# Side-chain swaps in a nanobody against a phage gp6-like connector protein

An arginine stands out from the helical site on our target, a phage gp6-like head-tail connector protein, offering both a charge to pair with and a long side chain to lean against. The structures and binding effects described here are all computed, and only experiments could confirm them.

Target sequence: MELEILQDLKNYFGDDYEEEQESTLLFCIKRSIKSFKNKRNYPSAYPQIMIEKDMDKYYSCLLDLSLYWAIKQGYEFQGSHSENSTNRSWESESEIYSLHNVIPIARIL

Starting nanobody: ELQLVESGGGLVQAGGSLTVSCAASGFTISEYMLGWSRQAPGKERELVAGIFTDGGTLYADTVKGRFTISRDNAKNTLYLQMNSLKPEDTAMYYCARFTLPGPGRGGRNYWGQGTQVTVSG

This is the structural model for those sequences.
Amino acid sequence: MELEILQDLKNYFGDDYEEEQESTLLFCIKRSIKSFKNKRNYPSAYPQIMIEKDMDKYYSCLLDLSLYWAIKQGYEFQGSHSENSTNRSWESESEIYSLHNVIPIARIL
Amino acid sequence: ELQLVESGGGLVQAGGSLTVSCAASGFTISEYMLGWSRQAPGKERELVAGIFTDGGTLYADTVKGRFTISRDNAKNTLYLQMNSLKPEDTAMYYCARFTLPGPGRGGRNYWGQGTQVTVSG
């Protein structure tokens, strides 16, 4: 999962990606996975295989969350901002969850 | 000149606690994603804790619940509080400033020279 997302982030950034940034992108991916697991609110006994299948179902959400964190980290402080350089712009993680219809795991049907 | 200087390493008994520090100069720490990595002899460097520009934190599973990353923006200093230390935590601990992809955001990661933490017992 993480390596798959990492490759997709590398493809998204294209020529703007440099190998030294891999560890930072992995941190953004780990943060997005943790946030997603918290948002889904899995019971403590929920099987790991079921969590993995659920994450596969919401792969595009995890990718958008990872990109959100990678784009937003220090953007206001570290370099020039260019409106023309980004097609993906989110105000918050909550917006991403809404766009992907991600809600907590239902406990009762 | 950009510098990261770690301190506070040492020998500690298993179950003990230790705080390592990273004094930064040449940049403002709140403007960058920072973190701590560790490397034991014969092992690959492991990213153990990170702090995002918004103050959000992340930990490797191997240290979650035992380690706490924090920063003091007024002192331009990053900290790692390590509790419930185990012999497996023995490593050289490195503070880092991480680079990000994007226009005007390129460059390299910057690392300190490290501080040794040795956990006996």

Numbering runs sequentially along each chain and follows no antibody scheme. Initially, the binder's CDR2 meets that arginine, Arg31, along with target Phe27 and Gln73, while CDR3 lies across target Gln21 and Thr24.

1. Versus the starting design, the F52Q variant is probably a far weaker binder. Binder Phe52, in CDR2, rests against target Phe27, Cys28, Arg31 and Gln73, and with glutamine there no reliable pose emerges. A flexible amide presumably cannot replace the ring's broad nonpolar surface. The starting design remains the running best.

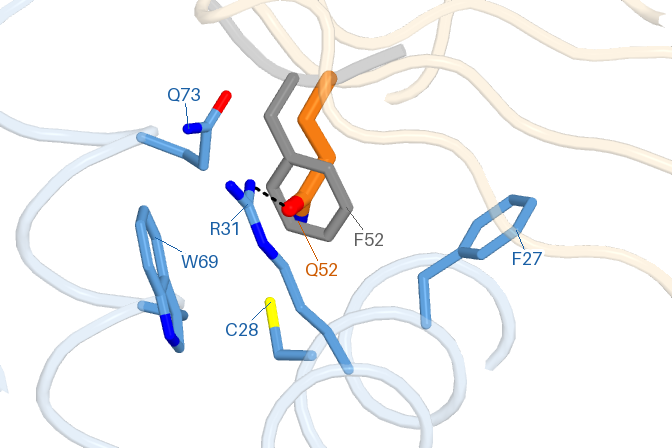
F52Q, with the old side chain gray, the new one orange, and target Phe27, Cys28, Arg31, Trp69 and Gln73 blue. In every panel, a dashed line is a polar contact in that particular model; some don't hold up in repeat predictions, and the text doesn't count them.

2. G56Y likely favors complex formation. The CDR2 glycine only grazes target Arg31, whereas tyrosine lies against it, and aromatic rings generally suit an arginine's flat, charged end. Elsewhere, binder Pro101 gains target Tyr17, binder Glu31 loses target Phe77, and binder Arg105 loses hydrogen bonds to the target backbone at Ala70 and Ile71. The added packing seems to outweigh those losses, and Tyr56 is carried forward.

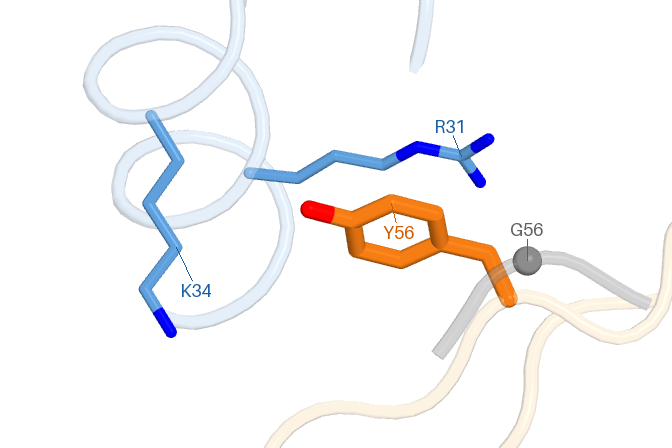
G56Y beside target Arg31 and Lys34.

3. Binding-wise, the P101G variant is predicted to be impaired. This CDR3 proline nestles among target Phe13, Tyr17, Gln21 and Leu25, where glycine offers only a backbone hydrogen bond to Gln21. Binder Thr53 also loses some of its hold on target Gln73. Removing the ring probably uncovers a largely hydrophobic patch and loosens the loop, so proline stays.

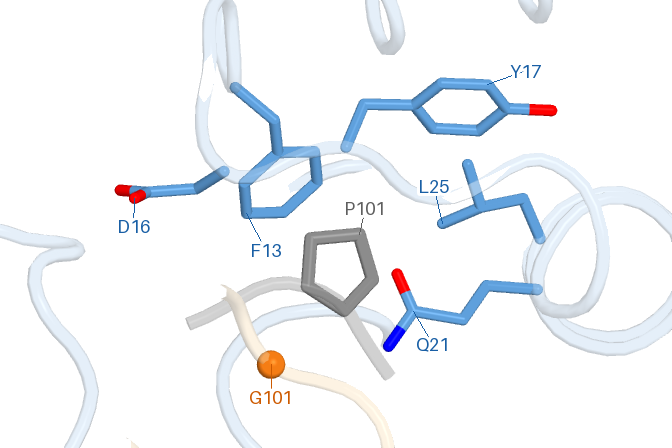
P101G among target Phe13, Tyr17, Gln21 and Leu25.

4. Versus the running best, the P103R variant is probably an equally good binder. The CDR3 proline merely brushes target Asp16, while arginine lies against target Gly74 and Tyr75 and hydrogen-bonds to the Gly74 backbone. Binder Pro101 loses target Tyr17, however, which may cancel the gain. The swap is not kept.

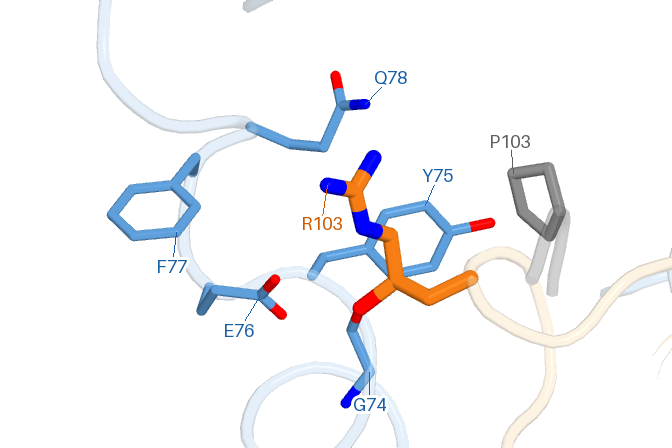
P103R near target Gly74 and Tyr75, with the old binder laid onto the new pose.

5. G104R likely leaves complex formation unaffected. This CDR3 glycine has no lasting partner, and arginine only skims target Asp16. The opposite charges apparently meet too loosely to matter, and the running best stands.

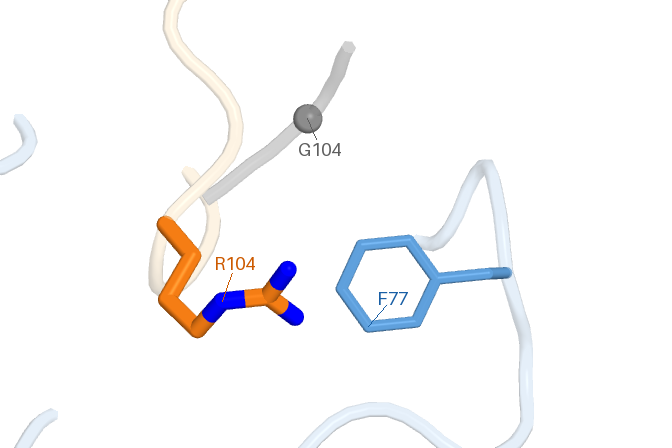
G104R with target Phe77, the old binder superposed on the new pose.

6. Binding-wise, the D54Y/L58Q/T99S variant is predicted to be severely impaired. In the running best, binder Asp54 forms a salt bridge with target Arg31, binder Leu58 covers target Phe27, Lys30, Arg31 and Lys34, and binder Thr99 touches target Gln21. The variant has no dependable pose. Losing both a charge and a nonpolar surface from CDR2 is a plausible cause, though no single swap can be blamed. All are dropped.

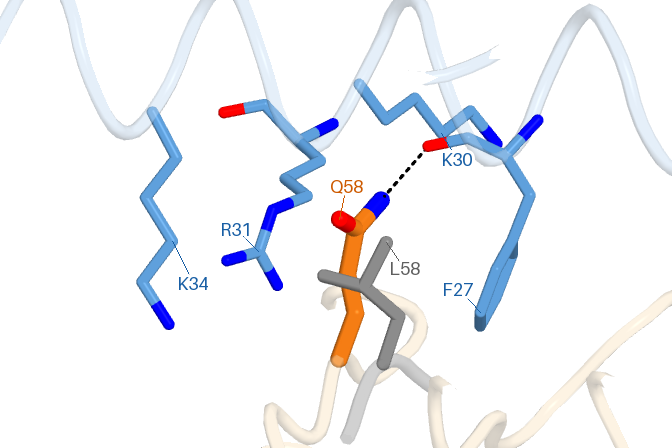
L58Q against target Phe27, Lys30, Arg31 and Lys34.

7. Versus the running best, the F98L/G106R variant is probably the stronger binder. In CDR3, leucine makes less contact with target Thr24 than phenylalanine does, and position 106 has no stable partner before or after. Binder Thr53 also loses its packing against target Gln73. The contacts do not explain the gain, and the swaps go forward as a pair.

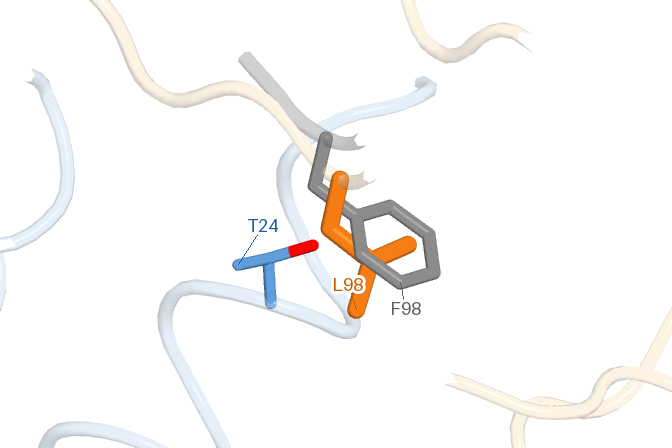
F98L next to target Thr24.

8. F52P likely disfavors complex formation. Binder Phe52 now touches target Cys28, Arg31, Trp69 and Gln73, of which proline keeps only Gln73. Neighboring binder Thr53 loses both its hydrogen bonds to that glutamine, perhaps because proline constrains the CDR2 backbone. New contacts elsewhere, including binder Tyr32 against target Phe77, apparently fail to compensate, and phenylalanine stays.

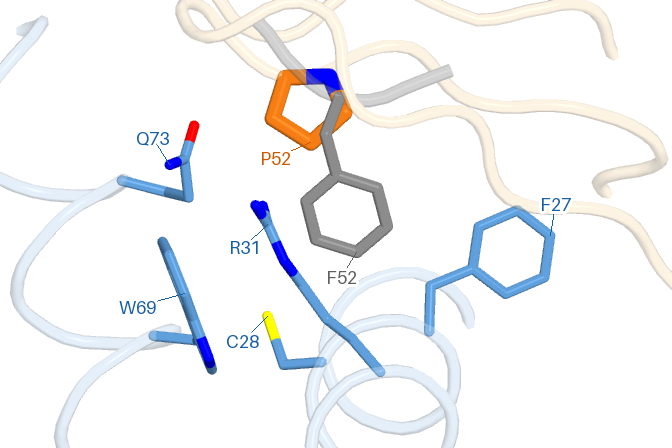
F52P with target Cys28, Arg31, Trp69 and Gln73.

9. Binding-wise, the T53H/D54Y/T99H variant is expected to be greatly impaired. Binder His53 keeps a hydrogen bond to target Gln73 but lacks the one made by the threonine's backbone, and binder Tyr54 gives up the salt bridge to target Arg31. Binder His99 finds target Phe77, the pose shifts, and binder Leu58 slips off target Lys30 and Arg31. The bulkier rings may together unseat CDR2, and none is kept.

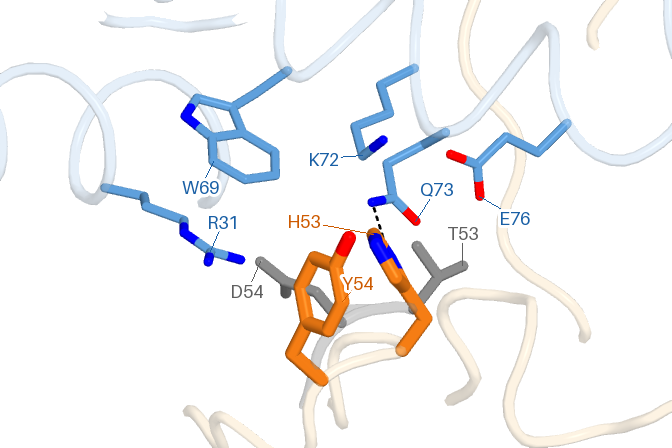
T53H/D54Y near target Arg31, Trp69, Lys72 and Gln73.

10. Versus the running best, the F52Y variant is probably much the weaker binder. Tyrosine retains the packing against target Cys28, Arg31, Trp69 and Gln73 and adds a hydrogen bond to the Cys28 backbone, while the backbone of binder Tyr59 loses one to target Lys30. Accommodating the hydroxyl may be costly, but the contacts hardly account for so large a drop. Phe52 is retained.

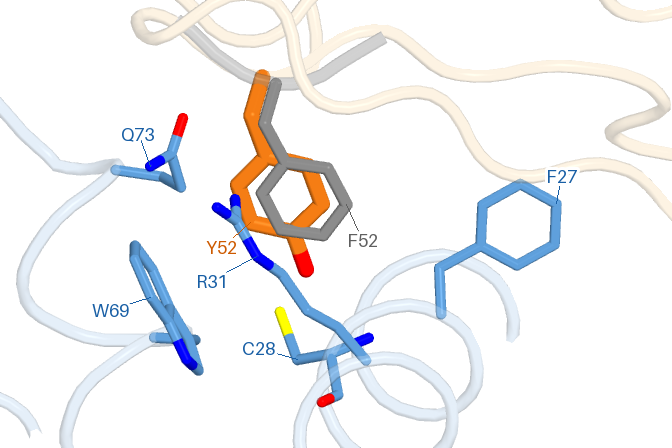
F52Y amid target Phe27, Cys28, Arg31, Trp69 and Gln73.

11. F52M/D54K likely disfavors complex formation strongly. There is no trustworthy pose to inspect. Methionine removes the binder's ring from beside target Cys28 and Trp69, and lysine puts a positive charge where aspartate pairs with target Arg31. Poorer packing and repulsion could both contribute, and the pair is discarded.

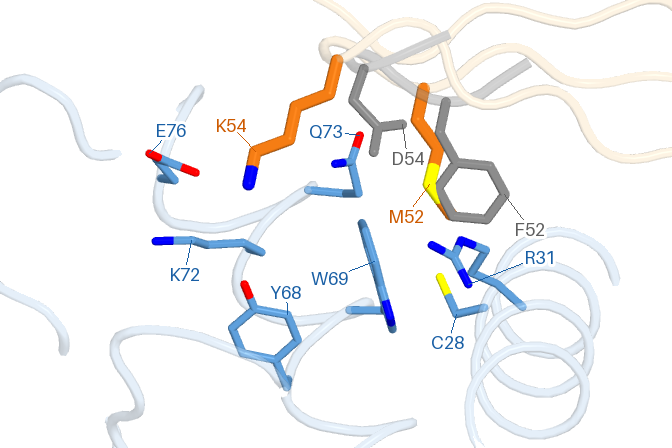
F52M/D54K with target Cys28, Arg31, Trp69 and Gln73.

12. Binding-wise, the T99G/G102R/G104R variant is predicted to be improved. Where binder Gly102 makes only glancing contacts, Arg102 hydrogen-bonds to the target backbone at Ala70, Ile71 and Gln73 and rests against Ile71 and Phe77. A target helix ends here, and its exposed carbonyls should suit arginine; binder Arg105 bonds to the same residues in the starting design. Binder positions 99 and 104 make only light contact, while binder Tyr32, Thr53 and Leu98 gain packing against target Tyr75, Gln73 and Thr24, respectively. Arg102 offers a tempting explanation, but its effect is not isolated. All three swaps join the running best.

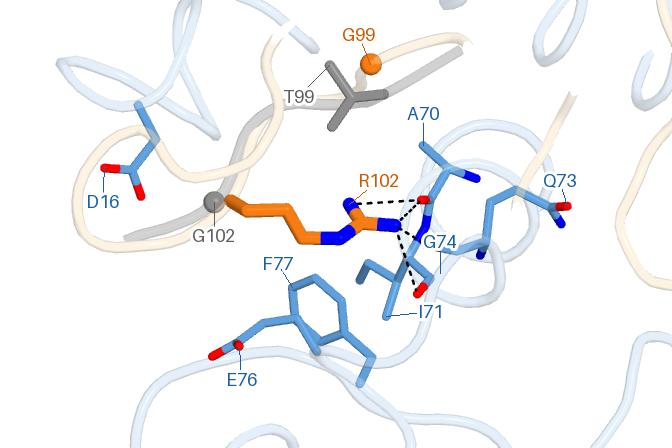
G102R/T99G with target Ala70, Ile71, Gln73 and Phe77.

13. Versus this new running best, the P103R variant is probably just as good a binder. Like proline, arginine only grazes target Asp16. Binder Arg106 gains a salt bridge to target Glu18, but binder Arg102 releases target Ile71 and binder Tyr32 leaves target Tyr75. It looks like an even trade, and proline stays.

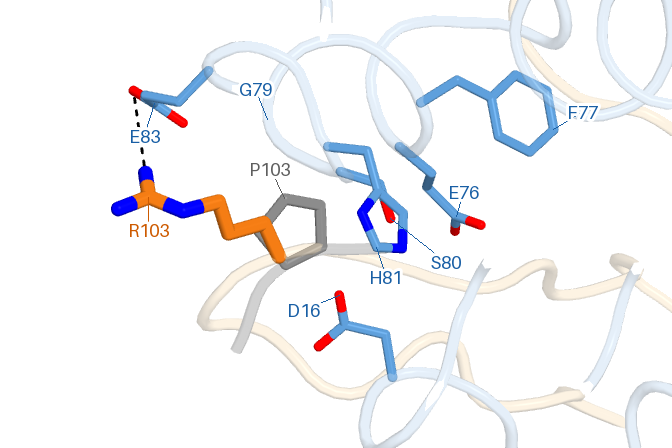
P103R near target Asp16, Glu76 and Phe77.

14. R105S likely leaves complex formation unaffected. By now this CDR3 arginine only brushes target Glu18, and serine does the same, so the long charged side chain seems dispensable. The running best is unchanged.

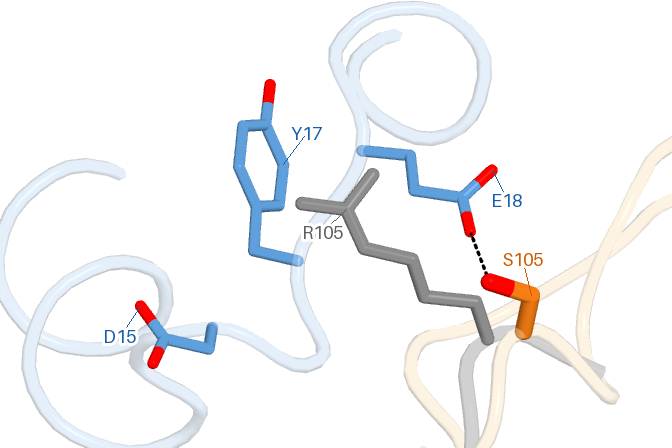
R105S beside target Asp15, Tyr17 and Glu18.

15. Binding-wise, the F52Q/G99T/L100S variant is modelled as heavily impaired. Binder Leu100 spans target Thr24, Leu25, Cys28, Ala70 and Gln73, whereas serine packs against Gln73 alone, as does binder Gln52. New hydrogen bonds join binder Gln52, Thr99 and Ser100 to target Arg31, Thr24 and Ala70, respectively, but the pose moves and binder Thr53 loses its bonds to target Gln73. Taken together, the polar contacts seem a poor substitute for nonpolar packing, and the variant is dropped.

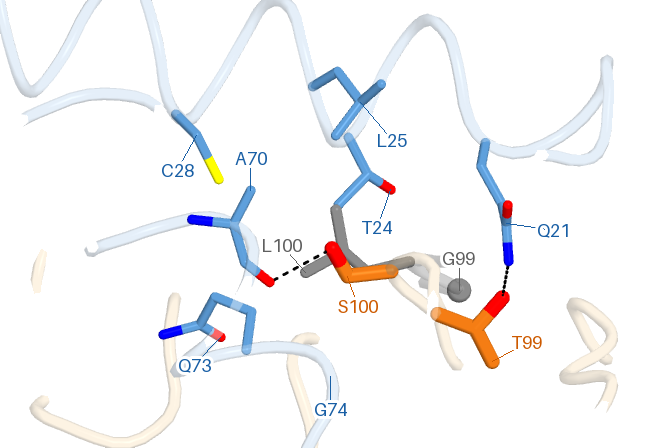
L100S/G99T among target Gln21, Thr24, Leu25, Cys28, Ala70 and Gln73.

16. Versus the running best, the F52L/R102S variant is probably a far weaker binder. Binder Leu52 keeps target Arg31 and Gln73 but loses Cys28. Binder Ser102 touches target Tyr75 and makes none of the arginine's hydrogen bonds at the helix end. Either loss or both could be responsible, and neither swap is kept.

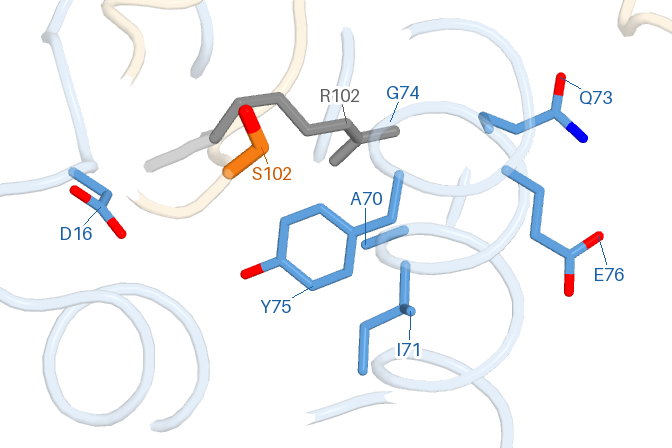
R102S with target Ala70, Ile71, Gln73 and Tyr75.

The best design overall is variant 12, which carries G56Y/F98L/T99G/G102R/G104R/G106R. It is predicted to bind far better than the starting nanobody, and its interface is modelled with confidence.

Final nanobody: ELQLVESGGGLVQAGGSLTVSCAASGFTISEYMLGWSRQAPGKERELVAGIFTDGYTLYADTVKGRFTISRDNAKNTLYLQMNSLKPEDTAMYYCARLGLPRPRRRGRNYWGQGTQVTVSG

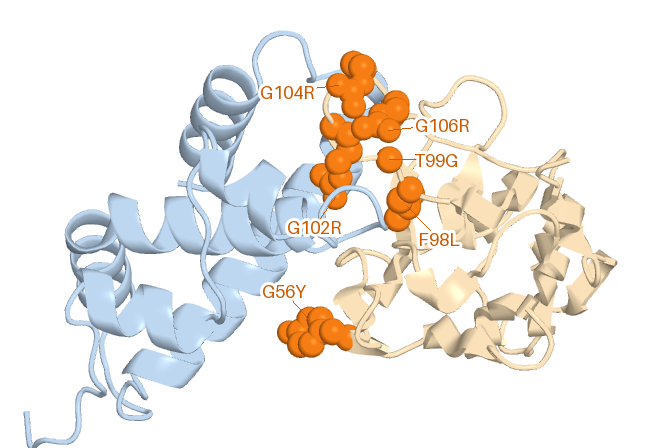
The whole final complex, with the target pale blue, the binder pale orange and side chains that differ from the start as orange spheres.

Against this target, the predictions favor a CDR2 that surrounds target Arg31, with phenylalanine at binder position 52, aspartate at 54 for the salt bridge, tyrosine at 56 and leucine at 58. Beside them, binder Thr53 hydrogen-bonds to target Gln73. In CDR3, they favor nonpolar Leu100 and Pro101 over the patch around target Leu25, with Arg102 reaching the backbone at the helix end. Single swaps support the choices at 52, 56 and 101, while the others rest on contacts and combined swaps. Binder positions 103 to 105 appear tolerant, and an extra arginine there brings no predicted gain by itself.

The predictions argue against replacing binder Phe52, even with tyrosine, and against trimming Pro101 to glycine. They also disfavor combinations that remove the negative charge facing target Arg31 or exchange the binder's leucines at 58 or 100 for polar side chains.